Interviewer: The target is a DUF1476 domain-containing protein from Hirschia: MKQLQARARAEEGSYVNKQTSEFLVQARSLRQLGEWAAKELMGEGAPGVAVYAEALVRSGIAGNDAFKNVEDDLRLAGREDCSVEVTSRFQKILDEARQNVG

The starting minibinder is: SSIKAAIIAKYFLELLRLINETMEKLGTEKVTLQLADVRFSFREKALEVDEDENITDEEAERRMSDASKEAKEAIAEIEAQ

Folding the sequences together gives this model.
Amino acid sequence: MKQLQARARAEEGSYVNKQTSEFLVQARSLRQLGEWAAKELMGEGAPGVAVYAEALVRSGIAGNDAFKNVEDDLRLAGREDCSVEVTSRFQKILDEARQNVG
Amino acid sequence: SSIKAAIIAKYFLELLRLINETMEKLGTEKVTLQLADVRFSFREKALEVDEDENITDEEAERRMSDASKEAKEAIAEIEAQ
């Protein structure tokens, strides 16, 4: 894995700026969603919020569906009542990310 | 079942509480990443139990208890480093 990533970076150096921008927007959006979900699960200000947000960012960047991850986590915690708010919150985060591109 | 859902929620919320306690004591970026791994591994096992429509409540309790023990051992190793 690391060798493939190093080779990819060397081969794509001239195009990295555009991919880096999209990657950072994705990572920021995932972190914001994860922080919101973690506050619902653990309460505002909980130190574990950073742990949850990091896990969601890593999962989403690996190609997993972050929206489904959050819905599953809320279900596992007995909070299926939040499902509609997950959709609305994620859409707001994506809209803000698109406006900030550039 | 509602009993299975309650079993899963009990262990899931317990792990979140333990993560909060560890972050209060050792909240570094390294520990954050390590705890993210622990949570991920536990979460995968919880999803398997949740998605198994044929599992008994007794087996669900056993699987969740085992997953919880594994996560606690991993957290103890993080705290000892």

Designer: Every structure and binding outcome here comes from a prediction model, not from measurement.

Interviewer: The first step changes the binder's leucine 35 to histidine and arginine 43 to methionine. What happens?

Designer: Computed binding goes down sharply. In the starting binder's second helix, Leu35 rests on target Val51, while Arg43 hydrogen-bonds to target Asn69 and forms a salt bridge with target Asp73. Methionine cannot supply that polar chemistry. The variant has no reliable placement, though, and neither mutation can be blamed alone.

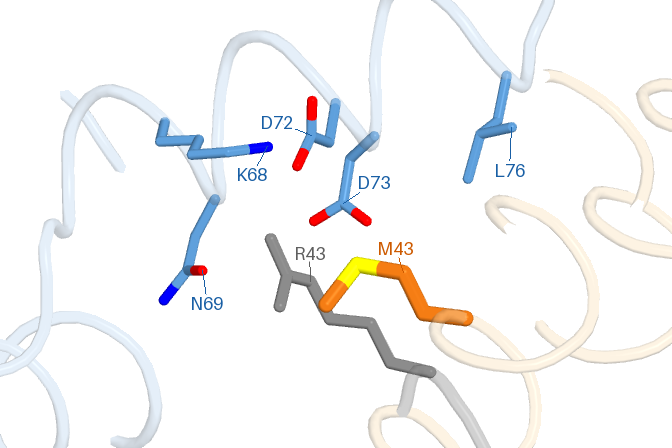
Arginine 43 to methionine near target Asn69 and Asp73, with the old side chain gray, the new one orange and target residues blue. Each close-up shows one of several predicted models, with close polar atoms joined by dashes; the description keeps to bonds found in a majority of the models.

Interviewer: What about arginine 43 to asparagine by itself?

Designer: That is a large predicted loss, again with no dependable binding arrangement. Asparagine can hydrogen-bond, but it is short and neutral, so the site probably needs arginine's reach, charge or both. The starting design remains the template, meaning the best so far.

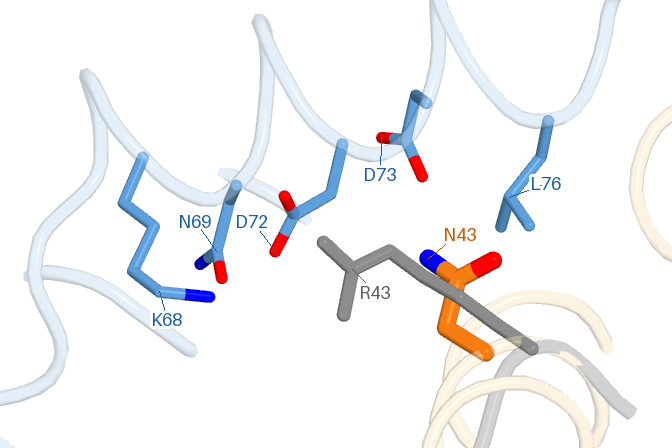
Arginine 43 to asparagine, laid onto the earlier design's pose, near target Asn69 and Asp73.

Interviewer: And leucine 33 to phenylalanine?

Designer: It ranks worse. Leu33, in the second helix, lies against target Glu54, and its backbone hydrogen-bonds to target Arg58. Phenylalanine only grazes Arg58, and binder Arg43 loses a hydrogen bond to target Asn69. The rigid ring may fit poorly enough to shift the helix.

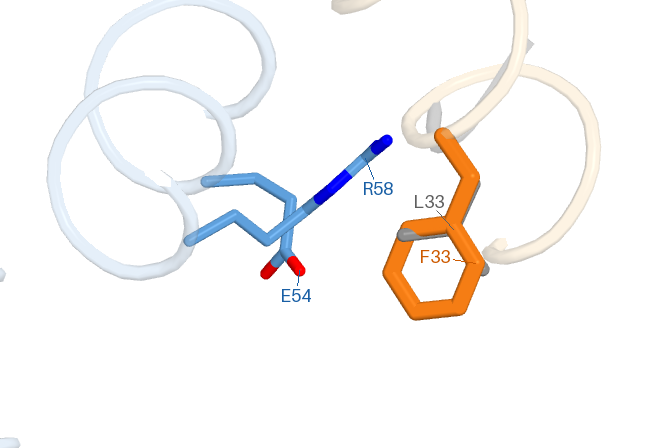
Leucine 33 to phenylalanine beside target Glu54 and Arg58.

Interviewer: Next come leucine 16 to phenylalanine and asparagine 20 to aspartate, in the first helix.

Designer: The pair is predicted to be tolerated, with no gain. Phe16 keeps leucine's contact with target Met42 and adds Leu41. Asp20, like asparagine, touches target Pro47 and hydrogen-bonds to the Gly48 backbone. Elsewhere, binder Ala46 leaves target Leu76. The template stays.

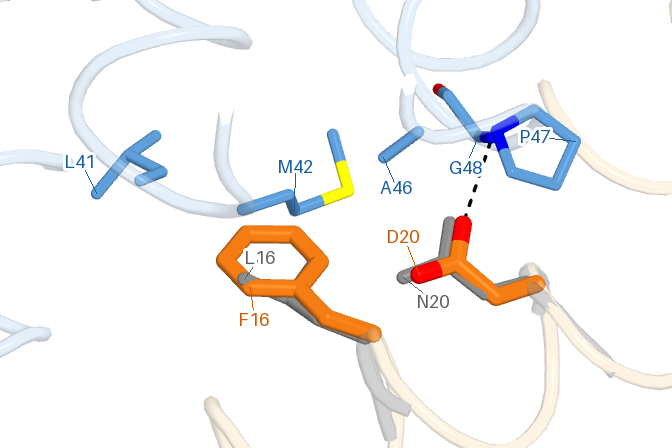
Leucine 16 to phenylalanine and asparagine 20 to aspartate, with target Leu41, Met42, Pro47 and Gly48.

Interviewer: How does glutamate 24 to alanine fare?

Designer: It comes out ahead in the prediction and becomes the template. Glu24, in the first helix, leans on Pro47 in a target loop, which alanine hardly reaches. Less contact does not explain a gain, but removing a charge beside a nonpolar ring may help.

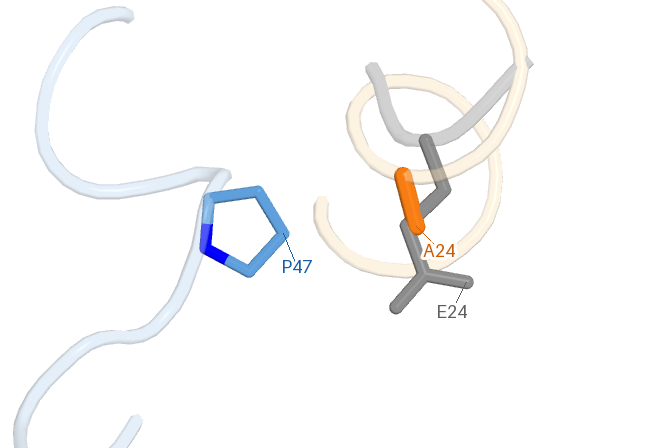
Glutamate 24 to alanine next to target Pro47.

Interviewer: And leucine 33 to lysine?

Designer: Computed binding holds level, so Leu33 stays. Its packing on target Glu54 gives way to faint contact with Glu54 and Arg58, with no salt bridge. Perhaps this position accepts a flexible chain more readily than a ring.

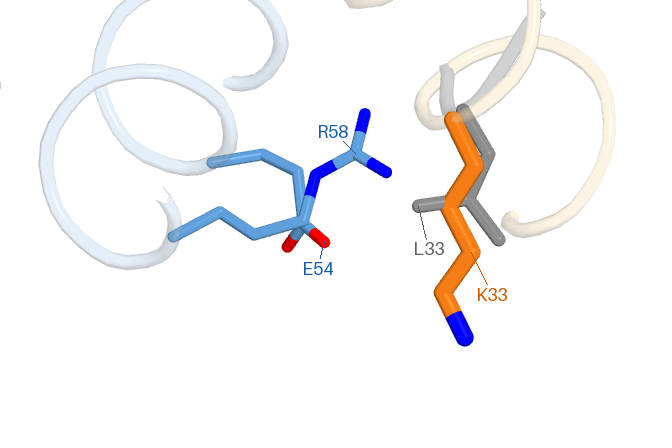
Leucine 33 to lysine beside target Glu54 and Arg58.

Interviewer: What does phenylalanine 12 to histidine do?

Designer: It ranks about the same and is not kept. From the first helix, Phe12 covers target Asp73, Leu76 and Ala77. Histidine touches only Leu76 but hydrogen-bonds to its backbone, possibly offsetting the lost packing.

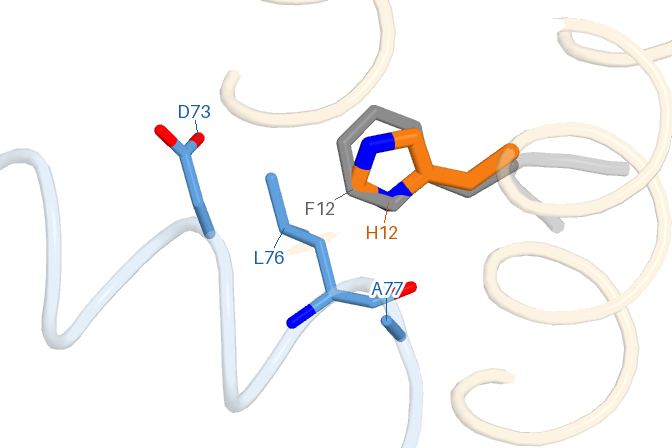
Phenylalanine 12 to histidine with target Asp73, Leu76 and Ala77.

Interviewer: Threonine 32 to isoleucine?

Designer: There is neither a predicted gain nor a loss. Thr32, in the second helix, sits on target Ala50 and Val51. Isoleucine suits those nonpolar neighbors and also reaches target Glu54, but the extra contact earns no place in the template.

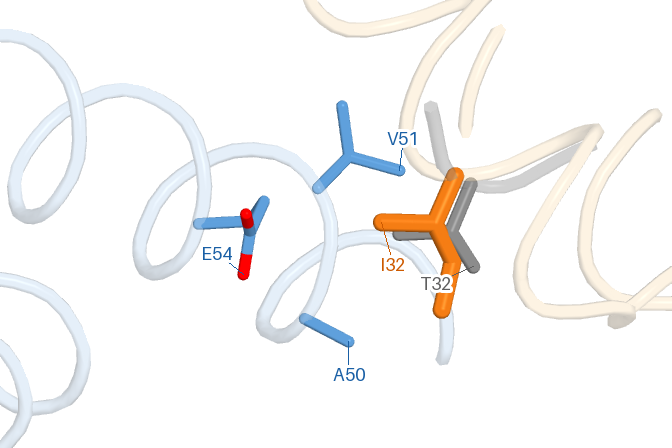
Threonine 32 to isoleucine against target Ala50, Val51 and Glu54.

Interviewer: Now arginine 39 to phenylalanine, also in the second helix.

Designer: Computed binding goes up, and the template takes this mutation. Arg39 packs against target Tyr52 and forms a salt bridge with target Asp73. Phenylalanine gives up the bridge and keeps Tyr52. An aromatic partner plausibly suits that tyrosine better, while binder Arg43 still pairs with Asp73.

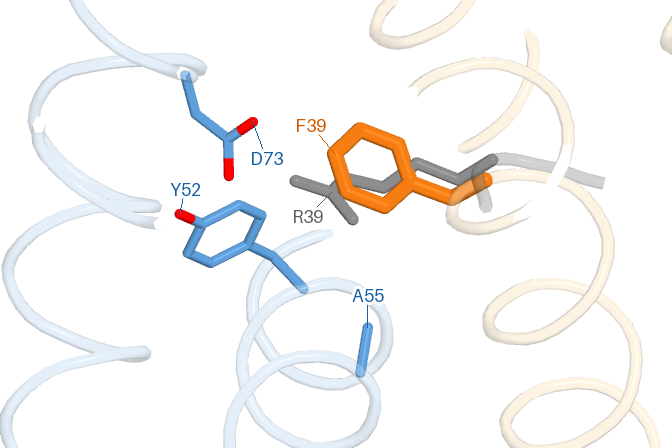
Arginine 39 to phenylalanine among target Tyr52, Ala55 and Asp73.

Interviewer: What about asparagine 20 to phenylalanine with arginine 43 to tyrosine?

Designer: Together they are predicted to be severely damaging, and the binder's placement becomes uncertain. Phenylalanine lacks the polar group Asn20 offers the target's Gly48 backbone, and tyrosine cannot replace Arg43's salt bridge to target Asp73. Losing Arg43 could suffice, judging by the second step, so Phe20's own effect is unknown.

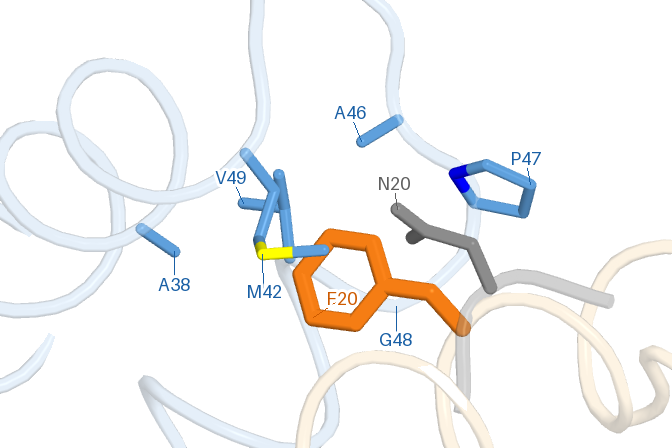
Asparagine 20 to phenylalanine near target Met42, Pro47 and Gly48.

Interviewer: And alanine 9 to lysine with phenylalanine 40 to leucine?

Designer: This pair ranks better, and both mutations enter the template. Lys9, in the first helix, keeps alanine's contact with target Ala77. In the second helix, Phe40 only brushes target Ser59, whereas leucine settles against target Ala55 and Arg58. Binder Leu13 also gains target Ala77, while binder Ala46 loses target Leu76. The smaller leucine may seat the helices better, but the credit cannot be divided.

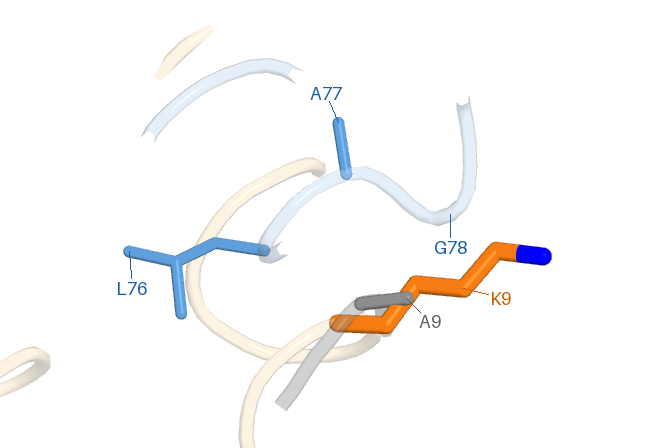
Alanine 9 to lysine near target Leu76, Ala77 and Gly78.

Interviewer: How about aspartate 50 to asparagine?

Designer: It comes out even in the prediction, leaving the template alone. Asp50, late in the second helix, forms a salt bridge with target Arg75 and touches target Leu76. Asparagine keeps only the packing, which suggests the bridge contributes little.

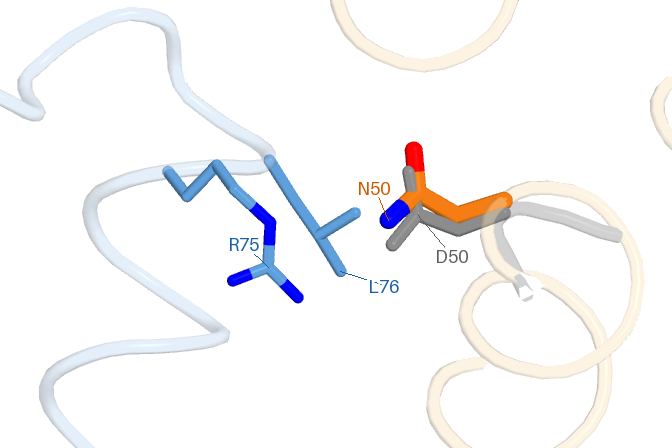
Aspartate 50 to asparagine beside target Arg75 and Leu76.

Interviewer: Phenylalanine 12 to tyrosine, together with leucine 33 to lysine?

Designer: They are predicted to be tolerated, but do not displace the template. Tyrosine preserves the ring's contacts and adds a hydrogen bond to target Asp73. Lys33 this time keeps both the packing on target Glu54 and the backbone bond to target Arg58. The added bond brings no evident benefit.

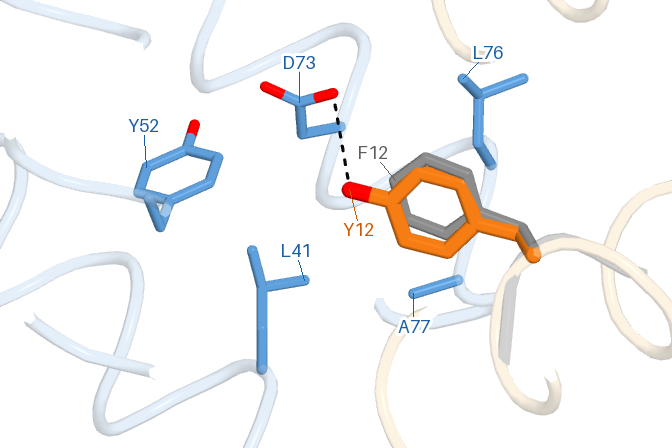
Phenylalanine 12 to tyrosine with target Asp73, Leu76 and Ala77.

Interviewer: And phenylalanine 12 to asparagine?

Designer: Computed binding is essentially unchanged, and Phe12 stays. Asparagine retains only target Leu76. Binder Arg43 loses its bond to the target's Asn69 backbone, but binder Leu33 gains packing on target Arg58, binder Phe39 reaches target Asp73, and binder Glu51 forms a salt bridge with target Lys68. These adjustments may compensate for the missing ring.

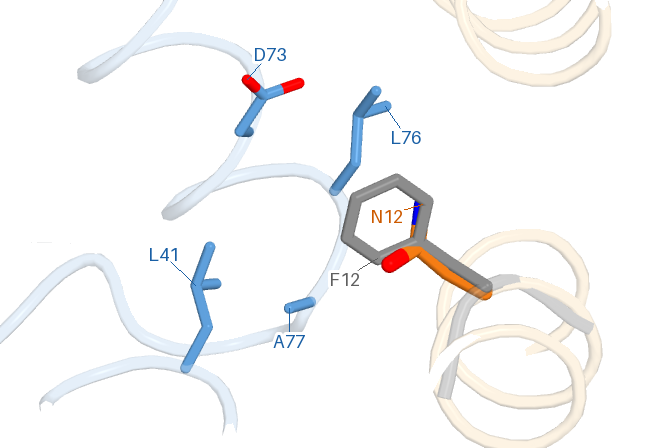
Phenylalanine 12 to asparagine near target Asp73, Leu76 and Ala77.

Interviewer: What follows from lysine 9 to glutamate and leucine 35 to asparagine?

Designer: The variant ranks level with the template and is set aside. Glu9 still touches target Ala77, and Asn35 still touches target Val51. Unless the effects cancel, neither the charge at position 9 nor a nonpolar side chain at 35 seems essential.

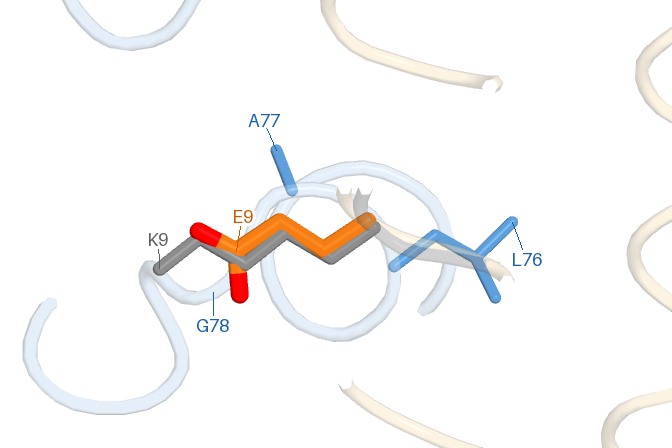
Lysine 9 to glutamate near target Leu76, Ala77 and Gly78.

Interviewer: Leucine 13 to methionine?

Designer: The prediction shows no real change, so leucine remains. Both side chains reach from the first helix to target Ala77, as might be expected of nonpolar residues of similar size.

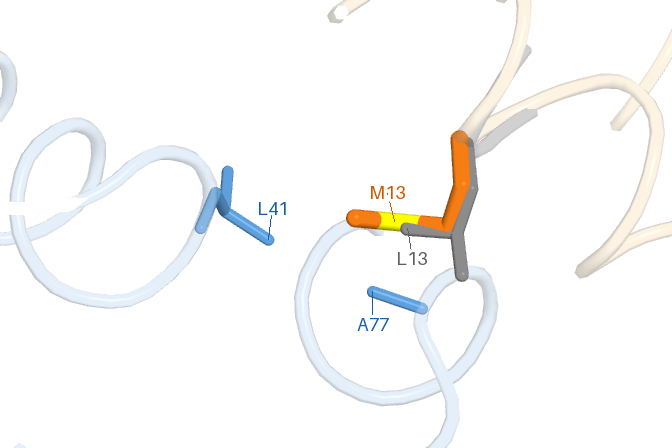
Leucine 13 to methionine with target Leu41 and Ala77.

Interviewer: And aspartate 50 to alanine?

Designer: That is predicted to be tolerated, though it is not adopted. Alanine loses the salt bridge and scarcely meets target Arg75 or Leu76. Together with the asparagine result, this implies that the interface depends little on this side chain.

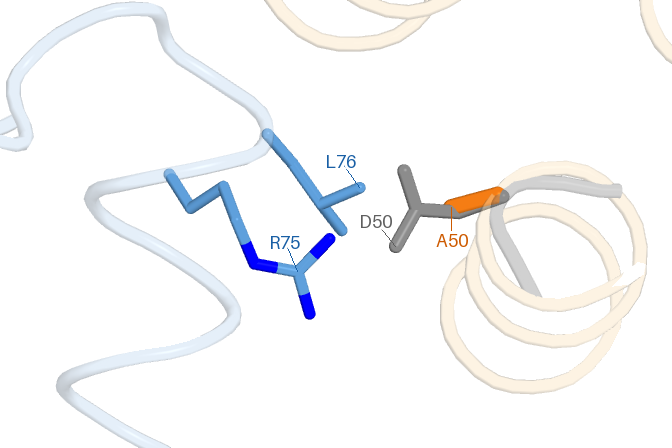
Aspartate 50 to alanine beside target Arg75 and Leu76.

Interviewer: What about alanine 24 to serine?

Designer: It comes out neither ahead nor behind in the prediction, and Ala24 stays. Both residues just skim target Pro47, consistent with a small, uncharged side chain being enough.

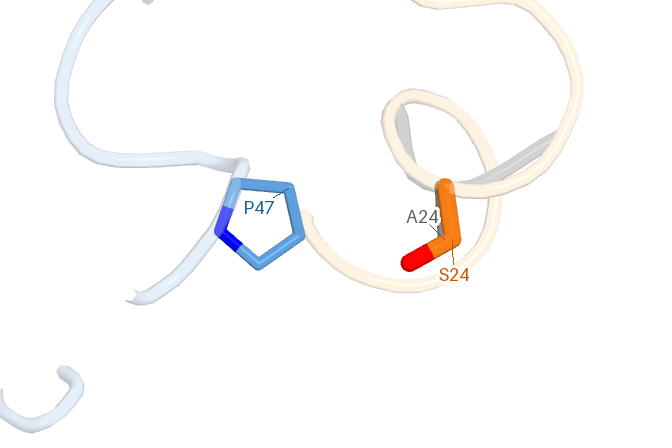
Alanine 24 to serine next to target Pro47.

Interviewer: And glutamate 53 to proline?

Designer: Computed binding stays about where it is, and so does the template. Position 53 lies in a binder loop, where proline is often easier to accommodate than within a helix, and neither residue makes lasting contact with the target.

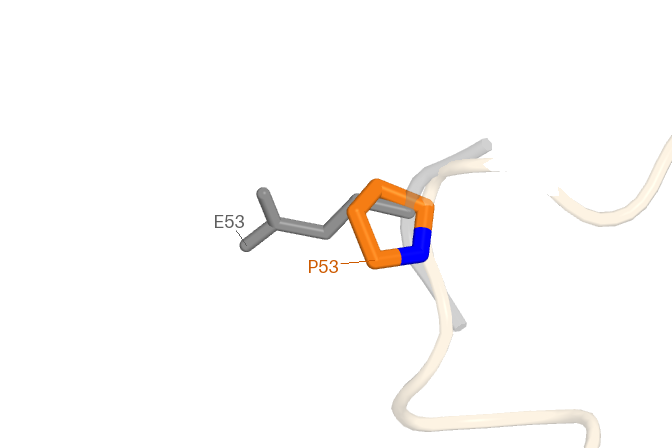
Glutamate 53 to proline, with no target residue close enough to be drawn.

Interviewer: Which design is best overall?

Designer: The template carrying alanine 9 to lysine, glutamate 24 to alanine, arginine 39 to phenylalanine and phenylalanine 40 to leucine. It ranks far better than the start, with a confidently predicted interface.

Its sequence is: SSIKAAIIKKYFLELLRLINETMAKLGTEKVTLQLADVFLSFREKALEVDEDENITDEEAERRMSDASKEAKEAIAEIEAQ

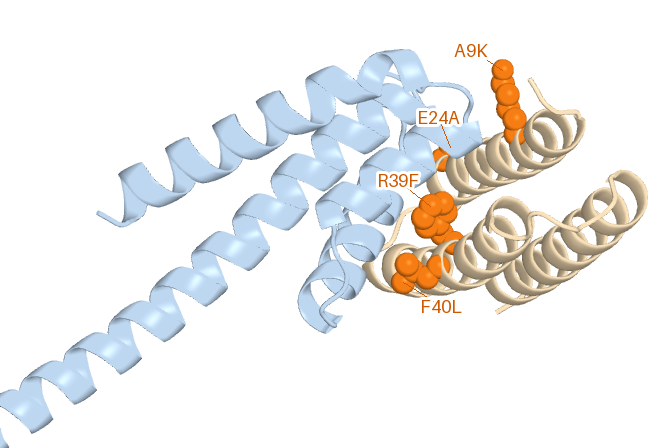
The whole final complex, with the target pale blue, the binder pale orange and side chains that differ from the start as orange spheres.

Interviewer: What does this target want from a binder?

Designer: Above all, the predictions favor arginine at binder position 43, long and positive, reaching target Asn69 and Asp73. They also favor an aromatic ring at 39 against target Tyr52 and a small, uncharged residue at 24 near target Pro47. Leucine at 40, against target Ala55 and Arg58, is favored in combination with Lys9.

Nonpolar contacts surround these: binder Ile8, Phe12, Leu13 and Leu47 cover the target's Leu76 and Ala77 patch, while binder Ile19, Met23 and Leu35 meet target Val51. Binder Asn20 bonds to the target's Gly48 backbone, and binder Asp37 pairs with target Arg58. Several of these are never varied alone, so their importance is uncertain. Positions 12 and 50 accept varied chemistry, and an extra contact does not guarantee a predicted gain.

The predictions argue against replacing Arg43, putting phenylalanine at 33, or restoring glutamate at 24 or arginine at 39.